User: The target is a peptidylprolyl isomerase from Oceanospirillaceae, a type of enzyme that interconverts cis and trans peptide bonds preceding proline. Its site combines a largely nonpolar patch of strands with neighbouring helices and loops. The binder is an antibody Fv.

Target sequence: MSTIALHHILLKSPLLADDVMKELSLGADFGEMAAEYSACPSAKHQGFAGYHHSDQLPANLLEALYSHEQDSPYCGPVKTGFGFHIIKVVDKPERPMLVDE

Starting binder: VH: QVQLVQSGAEVKKPGASVKVSCETSGYTFTGDDTSWVRQAPGHGLEWMGWIKPSNGETNYAQKLQGRVTMTTDTSTSTAYMELRSLRSDDTAVYYCARGDFFIDYFIYWGQGTLVTVSS VL: DIQMTQSPSSVSASVGDRVTITCRASQGIRNHLAWFQHKPGKAPKLLIYAANLLLSGVPSRFSGSGSGTDFTLTISSLQPEDFATYYCQQLSSYSYTFGQGTRLEIK

This is the structural model for those sequences.
């Protein structure tokens, strides 16, 4: 279990999420994209959504973070029951080690 | 599942203070803001303020500036709202509320705490 | 603080009617708006977030629309259990203010 400083952009549609991902890949500022497009109130904090223990995150979001390649600072879009999330990866969480006898 | 459990009803005299607690379970307390909302009899919902457990930052409704203090105790996963210099028009049901999965929309609510201020 | 003004203050309608409630913000709030249902003796219940996204478990007869300053909650076919007071709330600023409420009565 680890604590994650979570930065995200919440989007209402997969098409908008793909567009925002493309803008980020072309060098757009994450904080400005969050302030402009995010449906989460964390938009007013440039997408900063606080600190979360990894075991409190939605499972599919956590799996996307574990599987994320280090060649991009951005993970997503990840679908949850709230919409589509683009996450700025500051510290990638380490996948828990499986214990086997 | 997230549960917010508030302290019990209170009866106070004008000029006193009240401190209502809100214990969170089933969720990391340090994630989302905890907001406090009240409803006086015959009135609508009134947002009172929020506290961010991760750093203790607060923001209070302008009407309540100087009379309200919100705090947290992360060791007990409990948020507190203290309202001072009570008046009869502070009689209300007080709620705590918070989001889910770092979403700040008010998805989870406490059961409410009736505070009665009477002579 | 951003002020939220709801209209009408109250409405009386019959089962099966289409009911529309509006909410106006004193300044632009984009889509950072929530709709709540509140019944006496219960905690408020979130229906809609981000202006038009229906929370899981809320009946599909509820819908939301709007952006910027003007928002609408619609109940497409009113049911007896929909008797309640409805509130909009903005979450765009650091103060999360509510509208004054709209009381919905079933004739």
């Amino acid at each position: 279990m680890s604590t994650i400083a979570l930065h995200h952009i919440l989007l209402k549609s997969p098409l908008l999420a793909d567009d925002v991902m493309k803008e980020l890949s072309l060098g757009a500022d994450f904080g400005e994209m969050a302030a402009e497009y995010s449906a989460c109130p964390s938009a007013k904090h440039q997408g900063f959504a606080g600190y979360h223990h990894s075991d409190q995150l939605p499972a599919n979001l956590l799996e996307a973070l574990y599987s994320h390649e280090q060649d991009s600072p951005y993970c997503g879009p990840v679908k949850t029951g709230f919409g589509f999330h683009i996450i700025k990866v500051v510290d990638k969480p380490e996948r828990p080690m499986l214990v086997d006898e | 599942q997230v549960q917010l459990v508030q302290s019990g009803a209170e009866v106070k005299k004008p000029g006193a203070s009240v401190k209502v607690s809100c214990e969170t379970s089933g969720y990391t307390f340090t994630g989302d803001d905890t907001s406090w909302v009240r409803q006086a009899p015959g009135h609508g919902l009134e947002w009172m303020g929020w506290i961010k457990p991760s750093n203790g930052e607060t923001n209070y409704a302008q009407k309540l500036q100087g009379r309200v203090t919100m705090t947290t105790d992360t060791s007990t996963s409990t948020a507190y709202m203290e309202l001072r210099s009570l008046r009869s028009d502070d009689t209300a049901v007080y709620y705590c509320a918070r989001g889910d999965f770092f979403i700040d929309y008010f998805i989870y609510w406490g059961q409410g705490t009736l505070v009665t201020v009477s002579s | 603080d951003i002020q939220m003004t709801q209209s009408p203050s109250s409405v009386s309608a019959s089962v099966g009617d289409r009911v529309t409630i509006t909410c106006r913000a004193s300044q632009g709030i984009r889509n950072h708006l929530a709709w709540f249902q509140h019944k006496p003796g219960k905690a408020p219940k979130l229906l809609i977030y981000a202006a038009n996204l229906l929370l899981s478990g809320v009946p599909s007869r509820f819908s939301g629309s709007g952006s910027g300053t003007d928002f609408t909650l619609t109940i497409s076919s009113l049911q007896p259990e929909d008797f309640a007071t409805y509130y909009c709330q903005q979450l765009s600023s650091y103060s999360y203010t509510f509208g004054q409420g709209t009381r919905l009565e079933i004739k």

How does the antibody sit on the site?

Advisor: All structures and outcomes here come from computational prediction, so real binding may differ. H: and L: mark the antibody's heavy and light chains, target residues have no prefix, and each chain is numbered sequentially.

CDR-H3 places H:Phe102 among Leu6, His8 and Leu61, while its neighbours meet Pro58, Phe82 and Pro41. The light chain follows the stretch from Ala35 to His45 and also reaches Lys12 and Phe82. This design is the first baseline, meaning the best so far, against which a step is judged.

User: What happens with H:I103W and H:D104Y?

Advisor: Predicted binding is greatly reduced. In the baseline, these CDR-H3 residues lie against Phe82 and Pro41, respectively. With both enlarged, the antibody cannot be placed reliably. Two bulky neighbours may overcrowd the loop, but neither can be blamed individually.

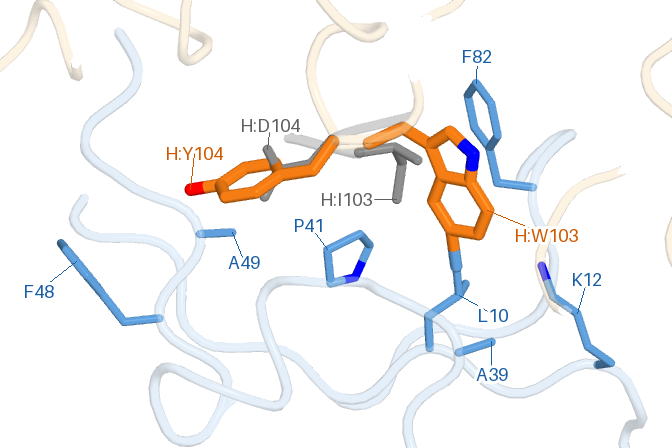
H:I103W and H:D104Y near Pro41 and Phe82, with old side chains gray, new ones orange and target residues blue. The close-ups each come from a single predicted structure, whose polar contacts are dashed; the text goes by what most predictions agree on, which may be fewer bonds.

User: What about H:T30M with L:Y94E?

Advisor: Predicted affinity rises, and both mutations enter the baseline. In CDR-L3, L:Tyr94 touches Lys44 and His45 and hydrogen bonds to the Lys44 backbone. Glutamate stays against Lys44 and bonds to His45 instead, plausibly helped by its negative charge beside lysine. In CDR-H1, H:Met30 trades a glancing contact with Tyr51 for one with Gln56. L:His32 also gains a hydrogen bond to the Cys40 backbone, so the benefit may have several sources.

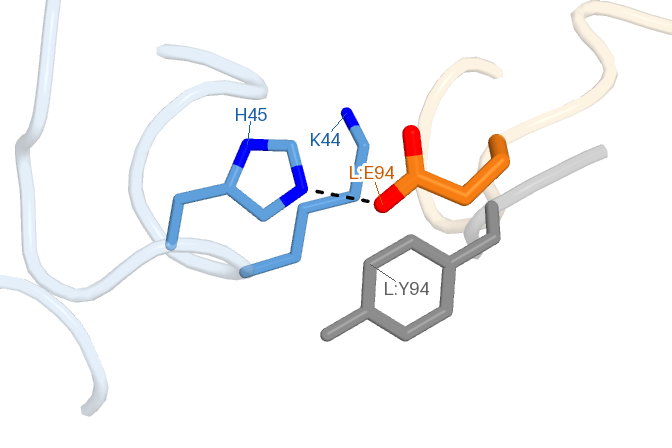
L:Y94E beside Lys44 and His45.

User: How do L:L53V and L:Y96L fare?

Advisor: They rank far worse and are dropped. In CDR-L2, valine preserves leucine's contact with Lys12. In CDR-L3, however, L:Leu96 only grazes Lys44, which the tyrosine rests against, and L:His32 loses its bond to Cys40. The shorter side chains may support this edge of the interface less well.

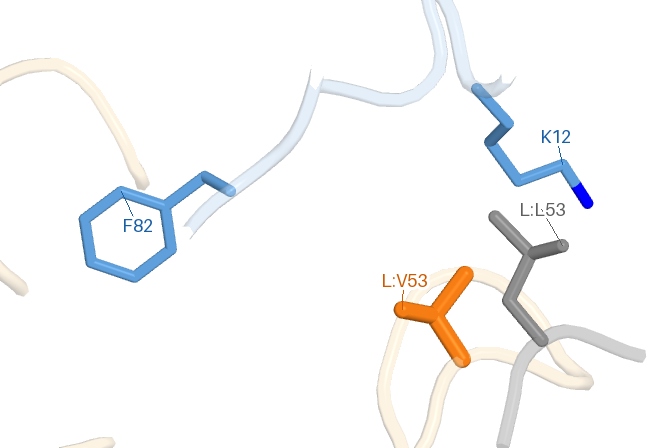
L:L53V with Lys12 and Phe82.

User: And H:I103M with L:R30L?

Advisor: The modelled interaction gets weaker, so the baseline stays. H:Met103 touches Leu10 and Phe82, just as isoleucine does. In CDR-L1, L:Arg30 hydrogen bonds to the backbones of Ala35, Glu36 and Ser38, whereas leucine merely brushes Ala35. Arginine suits exposed carbonyls at a helix end, making its loss the likelier cause, though this step does not isolate it.

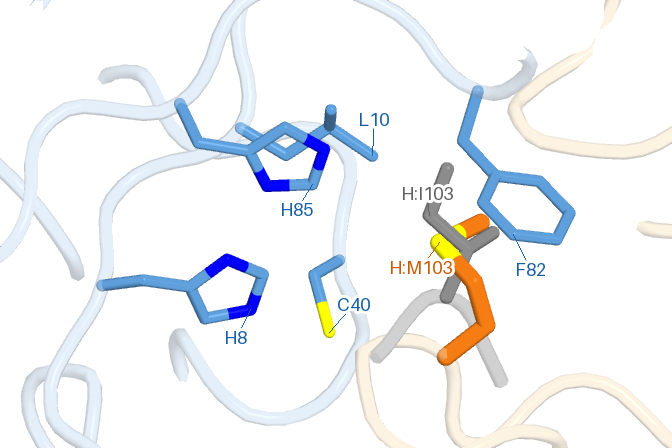
H:I103M near Leu10 and Phe82.

User: What follows from H:I103Y and L:A50L?

Advisor: Predicted affinity falls sharply, and neither is kept. In the baseline, H:Ile103 meets Leu10 and Phe82, while the backbone of L:Ala50 in CDR-L2 hydrogen bonds to Lys12. The variant has no dependable placement. Crowding near Lys12 or burial of the tyrosine hydroxyl could be responsible.

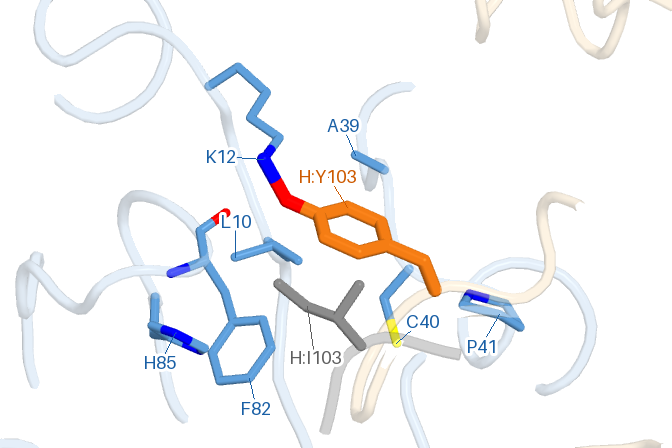
H:I103Y with Leu10, Lys12 and Phe82.

User: What do H:F101L and H:F102W do?

Advisor: Predicted binding is essentially unchanged, and the baseline keeps both phenylalanines. H:Leu101 retains Pro58 but loses Leu61. H:Trp102 keeps Leu6, His8 and Leu61, adds Ala49, His52, His85 and Ile87, and bonds to His8 through its backbone. The pocket apparently accepts a larger ring, yet broader contact brings no net gain in this pair.

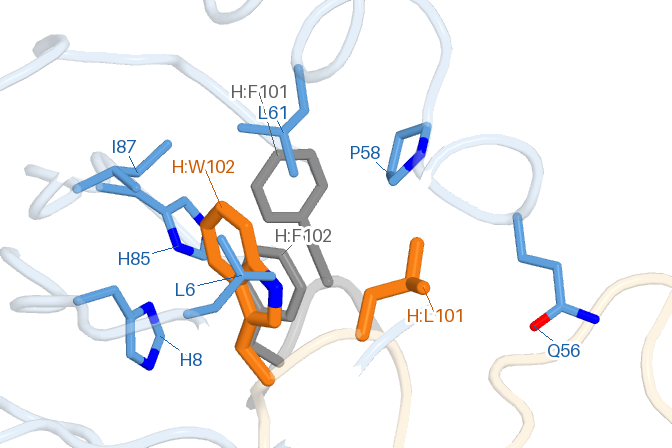
H:F101L and H:F102W among Leu6, His8, Pro58 and Leu61.

User: How about L:H32D and L:S93Y?

Advisor: This variant is predicted to bind far worse and is set aside. L:His32 in CDR-L1 bonds to the Ser38 and Cys40 backbones and lies against Ala39 and Pro41, while L:Ser93 in CDR-L3 hardly reaches Lys44. The new contacts are uncertain. Charged aspartate cannot donate hydrogen bonds as histidine does, which may matter here, although the added tyrosine could also contribute.

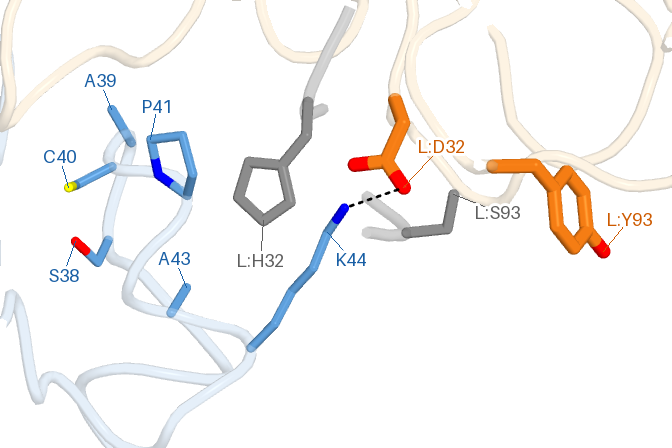
L:H32D and L:S93Y along Ser38, Cys40, Pro41 and Lys44.

User: What is the effect of H:F101Y with L:Y96W?

Advisor: The modelled interaction gets much weaker, leaving the baseline in place. H:Phe101 touches Pro58 and Leu61, whereas tyrosine touches Pro58 and Phe82. L:Trp96 still meets Lys44, as its predecessor does. A hydroxyl may be unwelcome in the nonpolar patch, but these modest contact changes do not explain so large a drop.

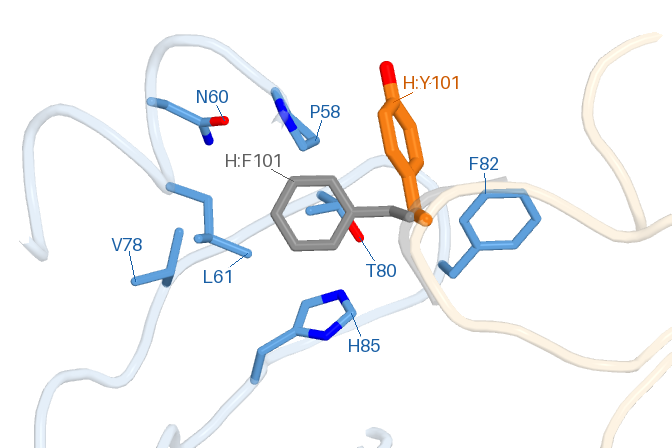
H:F101Y near Pro58, Leu61 and Phe82.

User: And the adjacent mutations L:N52T and L:L53R?

Advisor: They rank much worse and are discarded. Both original CDR-L2 residues engage Lys12, asparagine through a hydrogen bond and leucine by lying alongside it. No trustworthy arrangement emerges for the variant. Threonine may miss that bond, and arginine may be repelled by the lysine's positive charge.

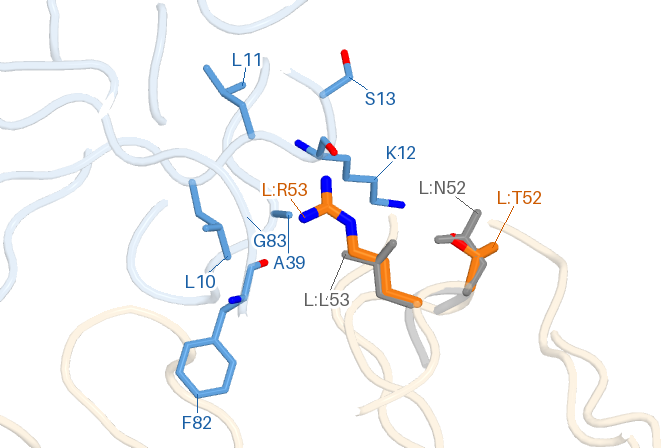
L:N52T and L:L53R near Lys12, with the variant laid onto the baseline's pose.

User: What happens with H:F29M and H:Y105F?

Advisor: Predicted binding is strongly reduced, so neither carries forward. H:Phe29 in CDR-H1 contacts Gln56, while H:Tyr105 in CDR-H3 rests on Pro41 and bonds to the Ala39 backbone. Removing the hydroxyl plausibly costs that bond, but methionine could also unsettle CDR-H1. The variant's placement is too uncertain to tell.

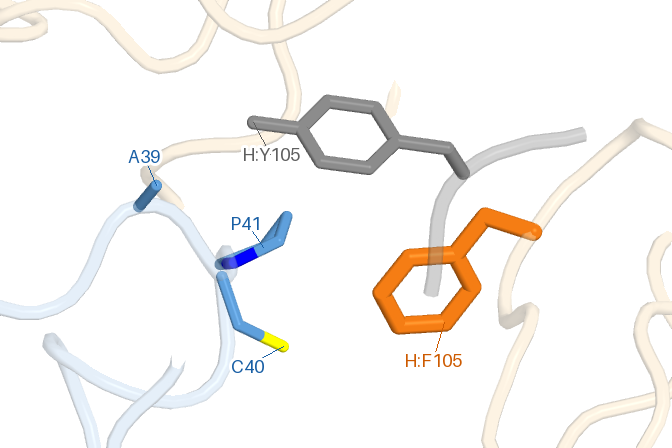
H:Y105F beside Ala39, Cys40 and Pro41, with the variant superimposed on the baseline's pose.

User: How does H:F102Q with L:L91A compare?

Advisor: It ranks far below the baseline, which stands. H:Phe102 sits among Leu6, His8 and Leu61, and L:Leu91 in CDR-L3 touches Pro41 while its backbone bonds to Lys44. The variant yields no convincing complex. A polar amide in the pocket and a smaller side chain at Pro41 probably sacrifice nonpolar contact.

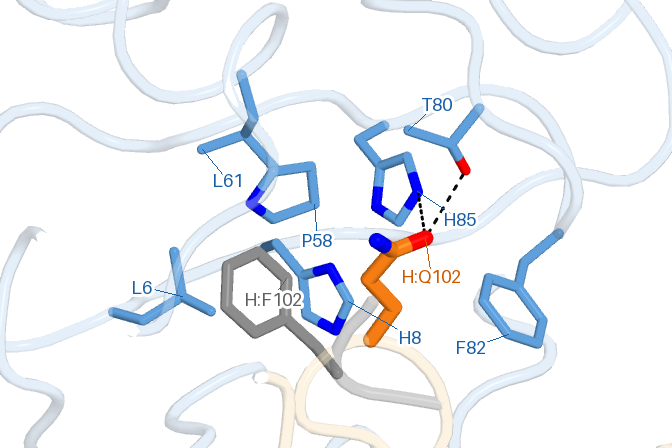
H:F102Q among Leu6, His8 and Leu61.

User: What about H:S54T and H:Y105R?

Advisor: Predicted affinity falls steeply, and the pair is dropped. H:Ser54 in CDR-H2 contacts Tyr51, and H:Tyr105 engages Ala39 and Pro41. Their replacements cannot be located with confidence. Both this step and the one containing H:Y105F suggest that tyrosine's combination of ring and hydroxyl matters, though each includes a second mutation.

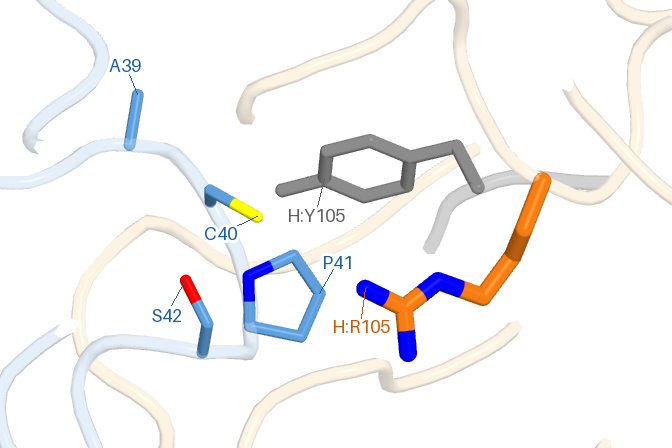
H:Y105R near Ala39 and Pro41, with the variant overlaid on the baseline's pose.

User: What comes of H:G31S and H:F102L?

Advisor: Predicted binding is improved, and this becomes the baseline. In CDR-H1, serine makes fuller contact with His52, which glycine only skims. H:Leu102 lies against His8 and His85, where phenylalanine meets Leu6, His8 and Leu61. The pocket therefore seems not to require an aromatic ring, although either mutation could supply the gain.

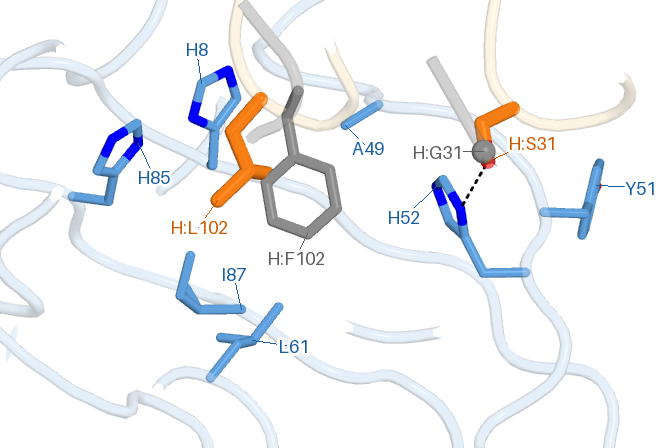
H:G31S and H:F102L with His8, His52 and His85.

User: And H:D100Y with H:I103F?

Advisor: The modelled interaction gets stronger, and both are carried forward. These CDR-H3 positions touch Phe82 before and after, and L:Leu55 now joins them. The new rings may enclose that exposed phenylalanine better. Tryptophan, methionine and tyrosine in place of H:Ile103 all appear in pairs that rank worse, but those results evidently do not rule out a larger side chain.

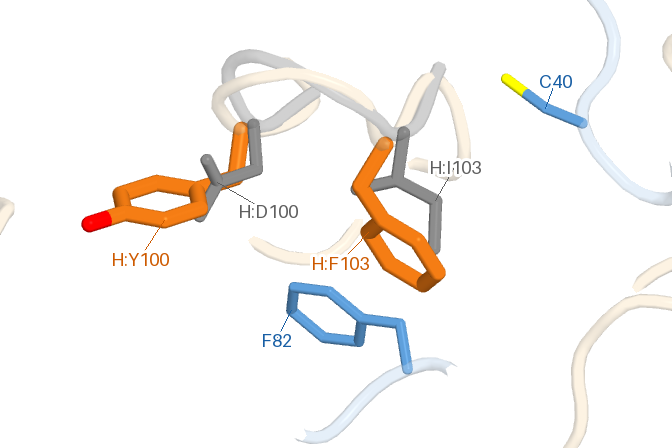
H:D100Y and H:I103F with Cys40 and Phe82.

User: How do H:S31Y and H:F101I fare?

Advisor: The variant is predicted to bind better and takes over as the baseline. H:Ser31 by now only brushes Ala49 through His52, whereas tyrosine bonds to the Gln56 backbone and leans on Pro58. H:Ile101 keeps phenylalanine's current contacts with Leu6, His52 and Pro58 but gives up Leu57 and Leu61. H:Leu102 gains Leu6 and Leu61, while H:Tyr100 leaves Phe82. The smaller isoleucine may let its neighbour settle into the pocket.

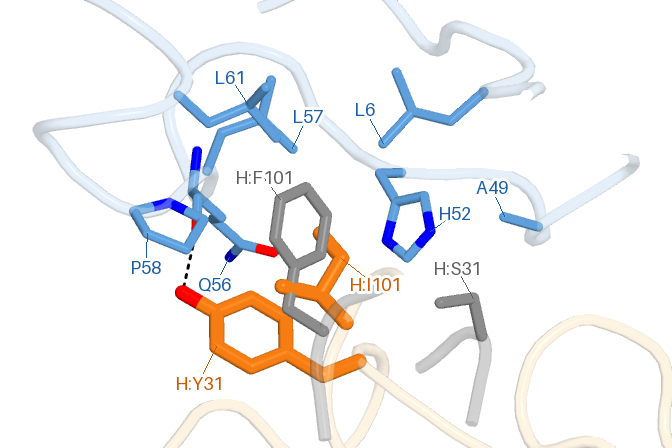
H:S31Y and H:F101I near Leu6, His52, Gln56 and Pro58.

User: What do H:D104V and L:N52G do?

Advisor: Predicted binding is greatly reduced, and the baseline holds. H:Asp104 touches Cys40 and Pro41 and bonds to the Ser42 backbone, while L:Asn52 bonds to Lys12. Neither replacement keeps a consistent contact. The antibody shifts, separating H:Tyr31 from its bond to Gln56, H:Ile101 from Leu6 and H:Leu102 from Ile87. One or both polar residues may help align the whole interface.

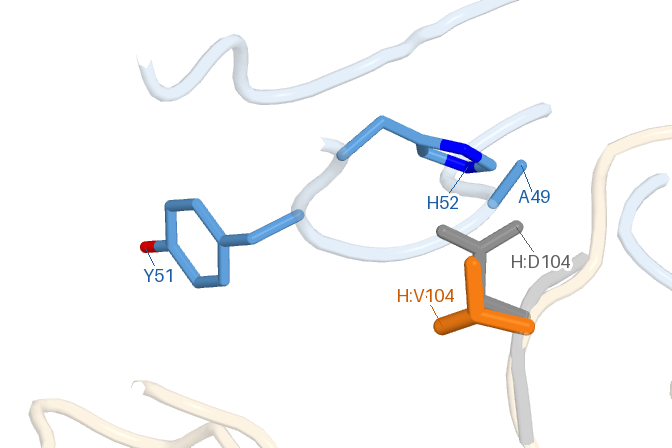
H:D104V with Ala49, Tyr51 and His52, with the old binder laid onto the new pose.

User: What about H:Y31V and L:Y49K?

Advisor: They rank far worse and are not kept. H:Tyr31 engages Gln56 and Pro58, and the framework residue L:Tyr49 lies against Phe82 and bonds to its backbone. The variant's position on the target is unresolved. Valine lacks tyrosine's reach and hydroxyl, and lysine lacks its flat ring, so either mutation could be costly.

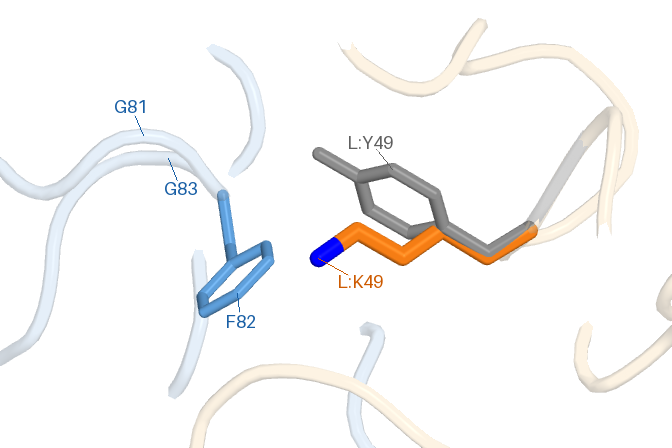
L:Y49K near Gly81, Phe82 and Gly83, with the variant placed on the baseline's pose.

User: Which design ranks best overall?

Advisor: The one carrying H:T30M, H:G31Y (by way of serine), H:D100Y, H:F101I, H:F102L, H:I103F and L:Y94E. It is predicted to bind far better than the start, with a confidently modelled interface.

Final binder: VH: QVQLVQSGAEVKKPGASVKVSCETSGYTFMYDDTSWVRQAPGHGLEWMGWIKPSNGETNYAQKLQGRVTMTTDTSTSTAYMELRSLRSDDTAVYYCARGYILFDYFIYWGQGTLVTVSS VL: DIQMTQSPSSVSASVGDRVTITCRASQGIRNHLAWFQHKPGKAPKLLIYAANLLLSGVPSRFSGSGSGTDFTLTISSLQPEDFATYYCQQLSSESYTFGQGTRLEIK

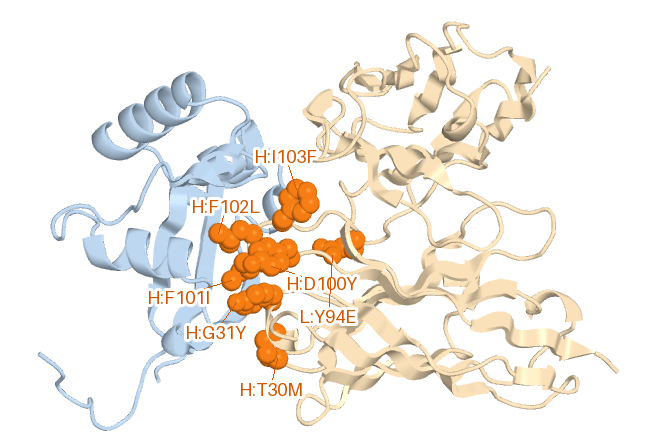
The whole final complex, with the target pale blue, the binder pale orange and side chains that differ from the start as orange spheres.

User: What does this target want from a binder?

Advisor: The predictions favor a nonpolar centre surrounded by hydrogen bonds, many to the target's backbone. Since mutations come in pairs, preferences at single positions are inferences.

At the centre, they favor H:Ile101 and H:Leu102 over the patch formed by Leu6, His8, Pro58 and Leu61, where larger nonpolar rings also fit. Phe82 suits aromatic and aliphatic neighbours: H:Phe103, H:Ile107, L:Tyr49 and L:Leu55.

Around the rim, they favor side chains able to hydrogen bond: H:Tyr31 at Gln56, L:Asn52 at Lys12, and L:Arg30, L:His32, H:Asp104 and H:Tyr105 along Ala35 to Ser42. Lys44 and His45 suit acidic L:Glu94, with L:Tyr96 alongside.

The predictions disfavor stripping out those rim bonds, putting polar groups into the nonpolar centre, and adding positive charge near Lys12 or Phe82. Extra bulk or a longer list of contacts does not by itself raise predicted affinity.